# Reading a Designed Interface on a MarR-Family Regulator

## The target and its site

The target is a transcriptional regulator of the MarR family from Rhodopseudomonas, or possibly one domain of it. MarR-family proteins typically bind DNA and control gene expression.

Target sequence: MRDNDRTMQTKSKAEARAPRGSTIDPDLARRFATTVASVTVFLDEIRQFRAKSLGISGPQFALLMAVMDLEQGDGVSIRHVAKAVHVDPSFITTQSKLLEKKGLVRRQVDSHDARVVKLSLSDKAYKQIAALATDERDLNSFIFEDISGEALEQLTSQLGDLQNRLEKATVKLASGL

The binder is a single small protein of 78 residues.

Starting design: SERERFYDFLREVLRRFLPNYFLPEDVDEIADGFVDDYRRRNGRYPDVDYDAILRQLAENRSEAYARAYLRQYFGFAF

Folding the sequences together gives this model.
Amino acid sequence: MRDNDRTMQTKSKAEARAPRGSTIDPDLARRFATTVASVTVFLDEIRQFRAKSLGISGPQFALLMAVMDLEQGDGVSIRHVAKAVHVDPSFITTQSKLLEKKGLVRRQVDSHDARVVKLSLSDKAYKQIAALATDERDLNSFIFEDISGEALEQLTSQLGDLQNRLEKATVKLASGL
Amino acid sequence: SERERFYDFLREVLRRFLPNYFLPEDVDEIADGFVDDYRRRNGRYPDVDYDAILRQLAENRSEAYARAYLRQYFGFAF
């Protein structure tokens, strides 16, 4: 008397359709999620430590870095910064006002649309970030000692692709699917 | 007022459960911004038991938990 016919019939049908990657072990998926969460904890701690030397918070440091990377000419819109760092535009508005009070960010109304506020870094902010460059270089040498630039680029690209799938997954869940 | 109660609640959450995420001197303005954002999106203030939420957050004091809670139940992404 055989009681495992379900397994054999299921596998025969799946052979016709699926690449192997589509049947990831749930334990591996959970381990991946746990590992990424742990990596994020320590990346956040490093950011908070570096932000402290500028007298700002970790989220404010992330805002400065995003503006530095994105600004062109007369700055970058609050909406673009919010999208790049995956936070609400209202959060960026509040943080940019606080950073403006500290002399690190300039806020300017866009010349073509008075409803748009553009952000740029002050000379003070650029000088303070530049002063961190040696420490950043040394820390990066320690962190990435055993990984090549090519391997790190491949890892970053794969995580970026997964980030896109994860964003789609959050939309799918919000839709009640 | 309901605004004042929500504001006081958010200040307490930011100060006590997100202390490594926000500077103490910034908390008032951040909480004010969150209150205004919520009101704008929802047309009203929350109808929830703030003390029960504070007790729940106190049982799991990880900053990741508090951040996820604010995102899921109040819509704050930061």

The site on the target combines helix and loop. One helix offers S90, F91, T94, Q95, K97, L98, K101 and K102: an aromatic ring, a greasy patch and a cluster of positive charge. Nearby lie D44 and Q48, the stretch from G55 to Q60, and a loop of H86, V87 and D88. The binder meets this surface mainly with its helix 2, the loop just before it, and its C-terminal tail.

Nothing described here has been made or tested in a laboratory: the structures, like every effect on binding, are computed predictions.

## The loop before helix 2, and the lysine side of the helix

What does L23→S do? In the starting design, the binder's L23 sits in the loop before helix 2 and rests against the target's I56 and S57.

Predicted binding is weaker, and the starting design remains the best design so far. The model gives no trustworthy placement for S23, so its new contacts are unknown. A likely reason is size: serine is too small to fill the space leucine occupies beside I56.

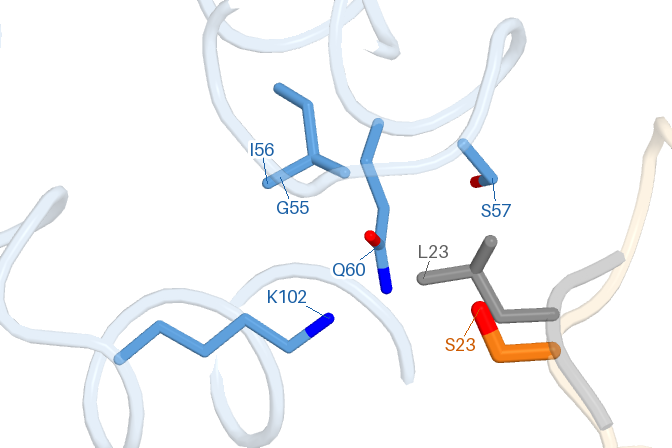
Close-up of L23→S, with the old side chain gray, the new one orange, and the target's G55, I56, S57, Q60 and K102 blue. Throughout, dashed lines are the polar contacts of just the one model drawn; a bond that most other predictions lack is treated as absent in the text.

Next, consider E29→W. The binder's E29, on helix 2, lies against the target's L98 and forms a salt bridge with K101. How does a large, uncharged ring fare there?

This edit is expected to reduce affinity by a large margin, so E29 stays. Tryptophan cannot keep the salt bridge, but W29 is not placed reliably in the model, and the contacts alone cannot say why the drop is so large.

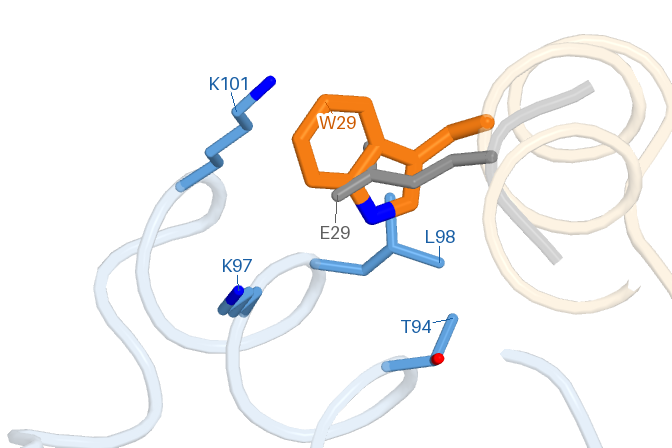
Close-up of E29→W with the target's T94, K97, L98 and K101.

Back in the loop, L23→Y replaces the same leucine, still set against the target's I56 and S57, with a bigger aromatic side chain. Does the extra size help?

The mutant is predicted to bind less well than the best design so far, and L23 is kept. Y23 has no dependable position in the model either. Perhaps the ring is simply too bulky for the space that suits leucine.

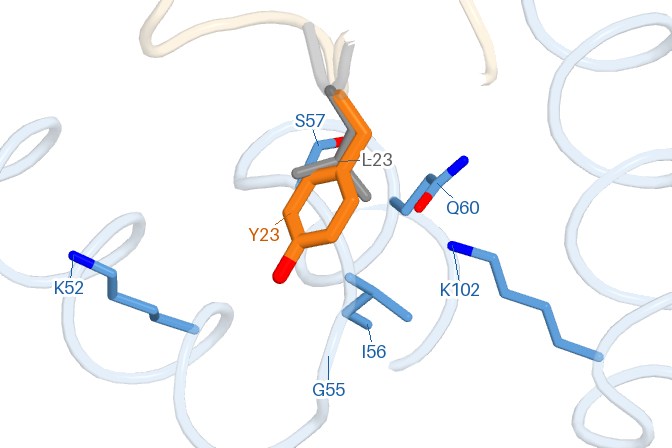
Close-up of L23→Y with the target's K52, G55, I56, S57, Q60 and K102.

## Helix 4 and the C-terminal tail

R67→K exchanges one positive side chain for another. The binder's R67, on helix 4, comes near the target's D44 but makes hardly any contact with it. Can so conservative an edit matter?

It is expected to enhance affinity, and the K67 mutant becomes the best design so far. K67 now forms a salt bridge with D44, a sensible pairing of opposite charges that probably contributes. Other contacts shift too: the binder's R40 gains a salt bridge with the target's D88, while D37 loses its packing against S90.

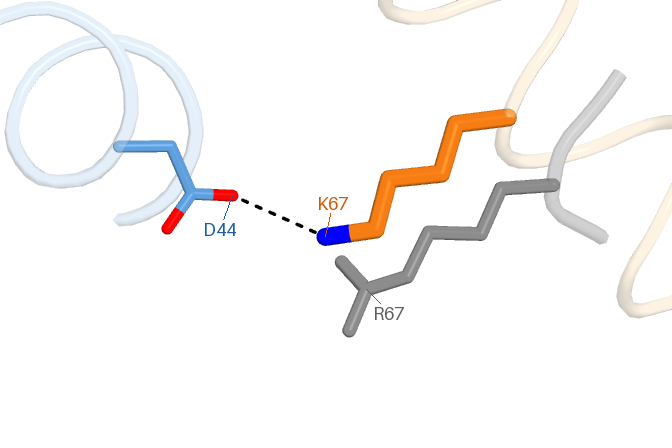
Close-up of R67→K with the target's D44.

In the tail, A77 touches the target's V87 and D88, and its backbone hydrogen-bonds with the backbone of D88. What changes with A77→Q, which adds a longer, polar side chain?

Predicted binding is stronger again, so Q77 joins K67 in the best design so far. Yet the listed contacts are the same as before: V87, D88 and the backbone pairing. They do not explain the gain.

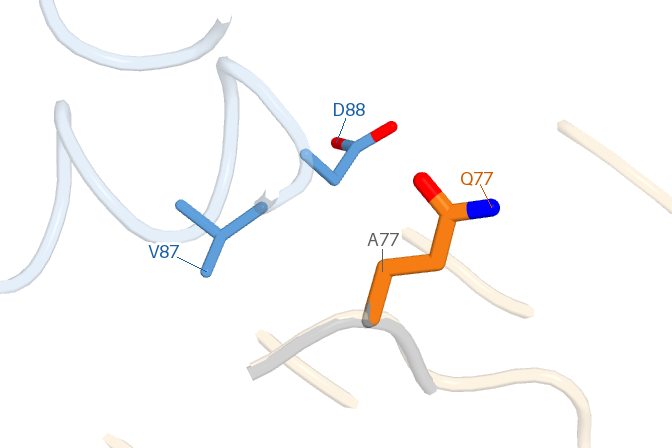
Close-up of A77→Q with the target's V87 and D88.

## The F91 contact, and the loop again

The binder's F34, on helix 2, lies against the target's F91, one aromatic ring beside another. What follows from F34→Q?

A large loss: the mutant is predicted to bind far more weakly, and F34 is retained. The model offers no reliable view of Q34. The likely reason is that a polar, non-aromatic side chain is a poor replacement for phenylalanine next to F91.

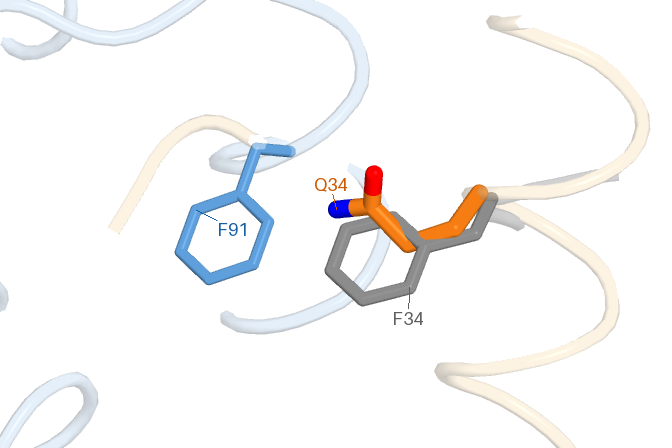
Close-up of F34→Q with the target's F91.

L23→P returns to the loop position that contacts the target's I56 and S57, this time with a rigid residue. How well does the loop accept it?

Badly, by prediction: affinity is expected to fall sharply, and L23 stays in place. P23 cannot be located with confidence. Proline restricts the backbone, which may disturb the loop, though the model cannot confirm it.

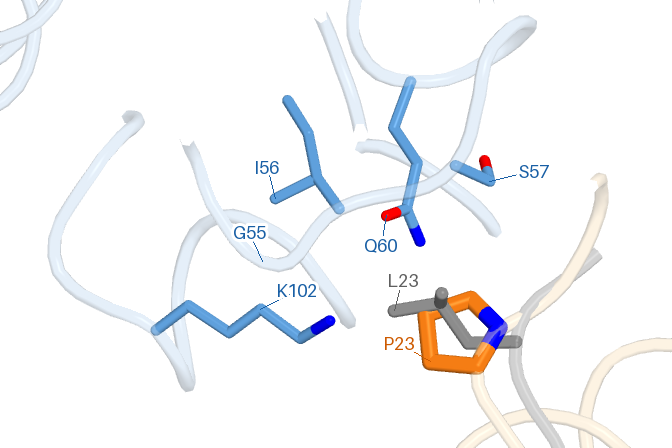
Close-up of L23→P with the target's G55, I56, S57, Q60 and K102.

L23→I is a gentler test, since isoleucine is as greasy as leucine and about the same size. With I56 and S57 still the neighbors, is it an even trade?

The mutant is predicted to be much weaker than the best design so far, which is unchanged. I23 still touches both I56 and S57. Elsewhere the binder's Y21 gains a backbone hydrogen bond to S57, while R40 loses its hydrogen bond to S90. Nothing in these contacts accounts for so large a drop.

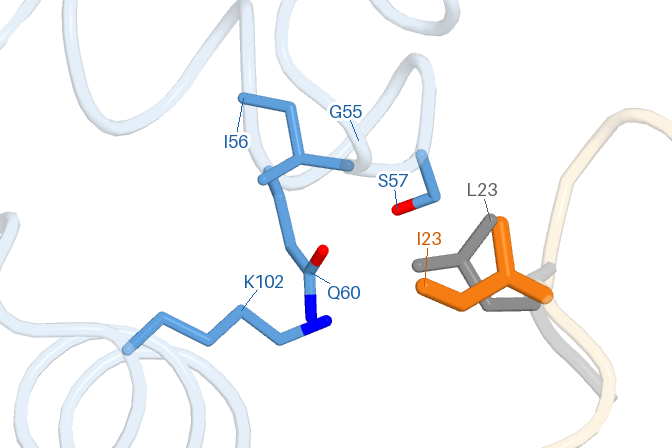
Close-up of L23→I with the target's G55, I56, S57, Q60 and K102.

Three residues earlier, the binder's N20 makes only slight contact with the target's Q48. Would N20→L, a greasier choice, make more of this spot?

It does make more contact, but predicted binding is much weaker, and N20 is kept. L20 lies against Q48 and hydrogen-bonds to it through its backbone. Several contacts elsewhere are gained as well, so the count points the wrong way. One possible cost is placing a greasy side chain beside the polar Q48.

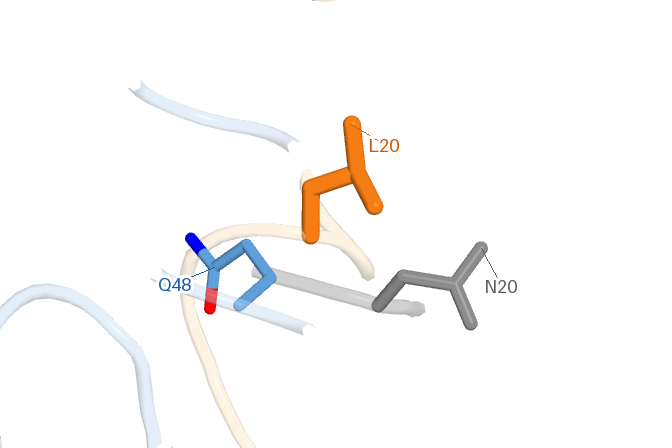
Close-up of N20→L with the target's Q48.

## The middle of helix 2, and the last residue

I30→T swaps a greasy side chain for a smaller one with a hydroxyl. The binder's I30 sits on helix 2 against the target's L98. Is giving up that contact costly?

No: the edit is expected to enhance affinity, and T30 joins K67 and Q77 in the best design so far. T30 hydrogen-bonds to the target's Q95, a plausible source of the gain because both side chains are polar. Other changes come with it, however. D37 regains its contacts with S90, and the side chain of Q77 now hydrogen-bonds to the backbone of H86.

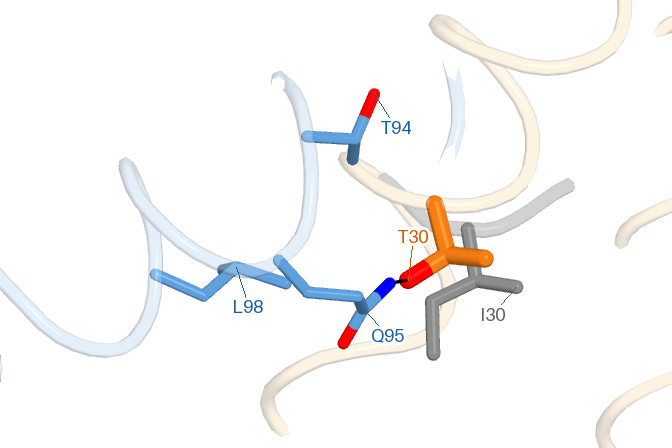
Close-up of I30→T with the target's T94, Q95 and L98.

At the very end of the binder, F78 rests on the target's F91. What if F78→I keeps the greasy character but removes the ring?

Predicted binding is weaker, so F78 remains. I78 still reaches F91, and the binder's Y21 even gains a hydrogen bond to D44. The likely loss is aromatic character beside F91.

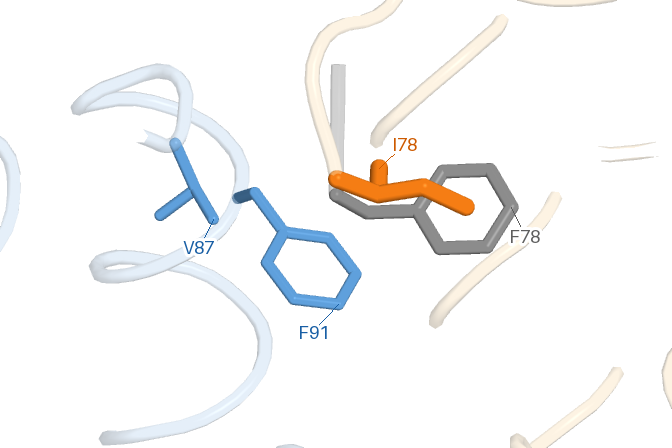
Close-up of F78→I with the target's V87 and F91.

## Helix 2 and its loop in the updated design

E29→W now comes up again, in a design that carries K67, Q77 and T30. E29 still contacts the target's L98 and pairs with K101. Does the changed background alter the answer?

This time the mutant is predicted to bind about as well as the best design so far, which stands. W29 is now clearly placed, touching T94, K97 and L98, with a side-chain hydrogen bond to the backbone of T94. The salt bridge to K101 is gone, as is the one between the binder's E25 and K102. The new contacts may roughly offset the lost charge pairs.

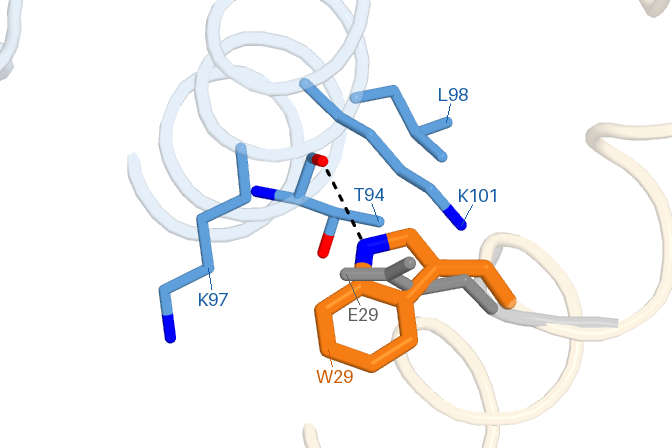
Close-up of E29→W, in the updated design, with the target's T94, K97, L98 and K101.

At L23, which now touches only the target's I56, L23→Q brings in a side chain that is polar but still long. Where does it land?

Level with the best design so far, by prediction, so L23 is retained. Q23 keeps the contact with I56 and adds a side-chain hydrogen bond to its backbone. That bond may compensate for the lost greasiness.

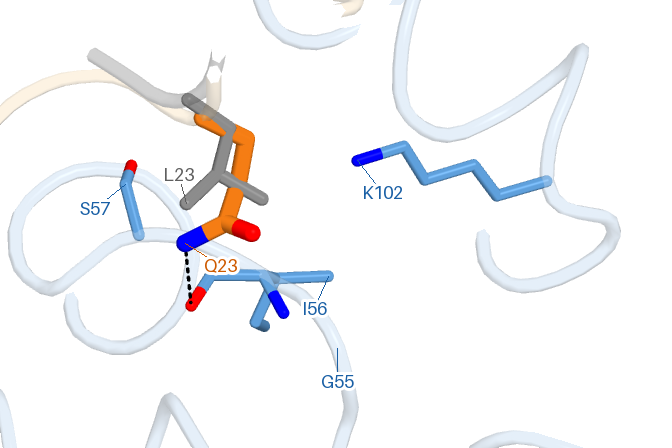
Close-up of L23→Q with the target's G55, I56, S57 and K102.

The binder's D37, farther along helix 2, touches and hydrogen-bonds to the target's S90, but its negative charge lies close to that of D88. What does D37→T gain by removing the charge?

Nothing clear: predicted affinity is essentially unchanged, and D37 stays. T37 preserves both contacts with S90, and the binder's R41 forms a salt bridge with D88. Relief of the like-charge clash might be expected to help, but the prediction shows no benefit.

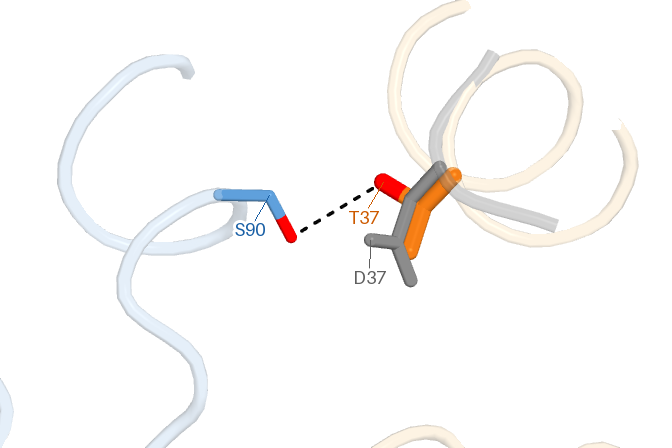
Close-up of D37→T with the target's S90.

## The charged face of helix 2, and the loop beside P59

E29→L offers another uncharged side chain where E29 meets the target's L98 and K101. Is greasiness alone enough?

It holds predicted binding about even, and E29 is kept. L29 touches T94 and L98 but gives up the salt bridge. Greasy contact with L98 may make up for the missing charge.

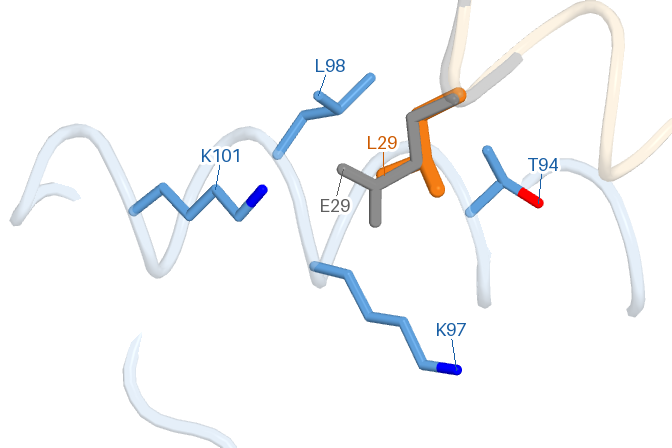
Close-up of E29→L with the target's T94, K97, L98 and K101.

One turn earlier on the helix, the binder's E25 forms a salt bridge with the target's K102. How does E25→W compare?

The mutant is expected to have reduced affinity, and E25 remains. W25 makes only fleeting contact with K102. Losing the negative charge opposite a lysine is the likely reason.

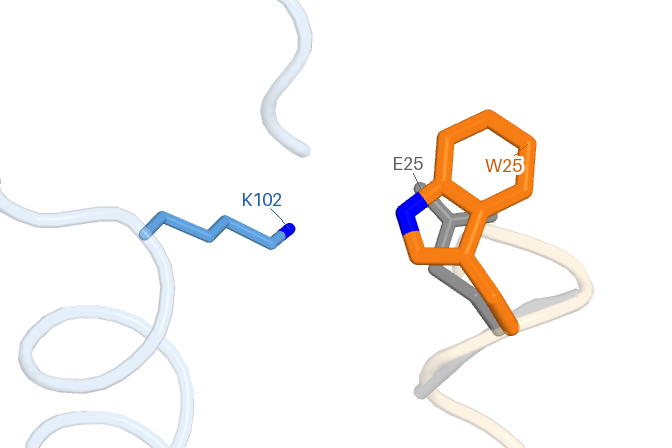
Close-up of E25→W with the target's K102.

In the loop, the binder's Y21 lies against the target's P59. What does Y21→H, a smaller ring, do there?

Predicted binding barely moves, so Y21 stays. H21 loses the contact with P59 but gains a backbone hydrogen bond to S57, and the two changes may balance.

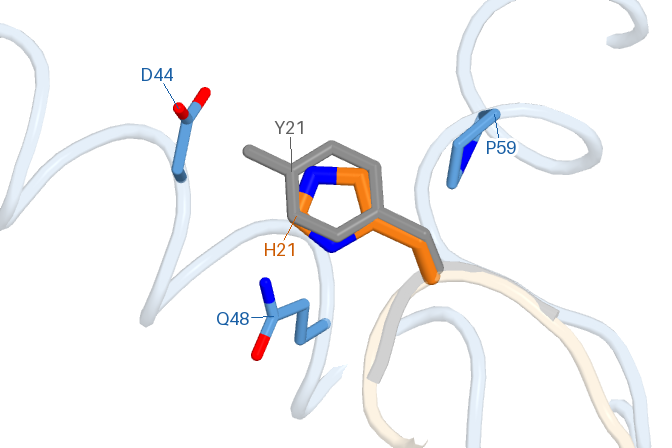
Close-up of Y21→H with the target's D44, Q48 and P59.

## The assembled interface

The overall best is the design carrying R67→K, A77→Q and I30→T. Its predicted binding is far stronger than that of the starting design.

Final design: SERERFYDFLREVLRRFLPNYFLPEDVDETADGFVDDYRRRNGRYPDVDYDAILRQLAENRSEAYAKAYLRQYFGFQF

Its modelled interface is confident, although the K67 salt bridge with D44, seen when that edit was introduced, is not among its listed contacts. That explanation for the R67→K gain is therefore tentative.

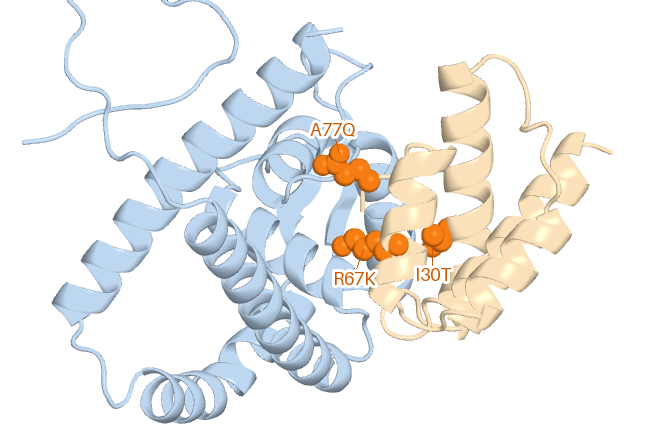
The whole final complex, with the target pale blue, the binder pale orange, and the side chains that differ from the start shown as orange spheres.

## What this target wants from a binder

The predictions favor aromatic side chains against the target's F91. F34 and F78 both do worse when their rings are removed; F22 also touches F91 but was never varied.

Facing the lysines, they favor a negative charge at position 25, opposite K102. D26 also pairs with K102, though it is untested. Position 29 is more forgiving: E, W and L come out level in the final background, even though W was much worse in the starting design. The same edit can therefore be judged differently as its surroundings change.

Position 30 favors a small polar side chain that can reach Q95 over a greasy one against L98. Position 37 accepts D or T, both of which contact S90, and position 21 accepts Y or H.

In the loop, L is the safest choice at position 23. S, Y, P and I all score lower, while Q comes out level in the final background. Position 20 favors N over L. In the two remaining places, K is preferred to R at position 67 and Q to A at position 77, the latter without a clear explanation from the contacts.

What to avoid, then, is removing rings beside F91, dropping the acid opposite K102, or placing proline in the loop at position 23. Nor should contacts simply be counted: L20 gains several and is still predicted to bind much more weakly.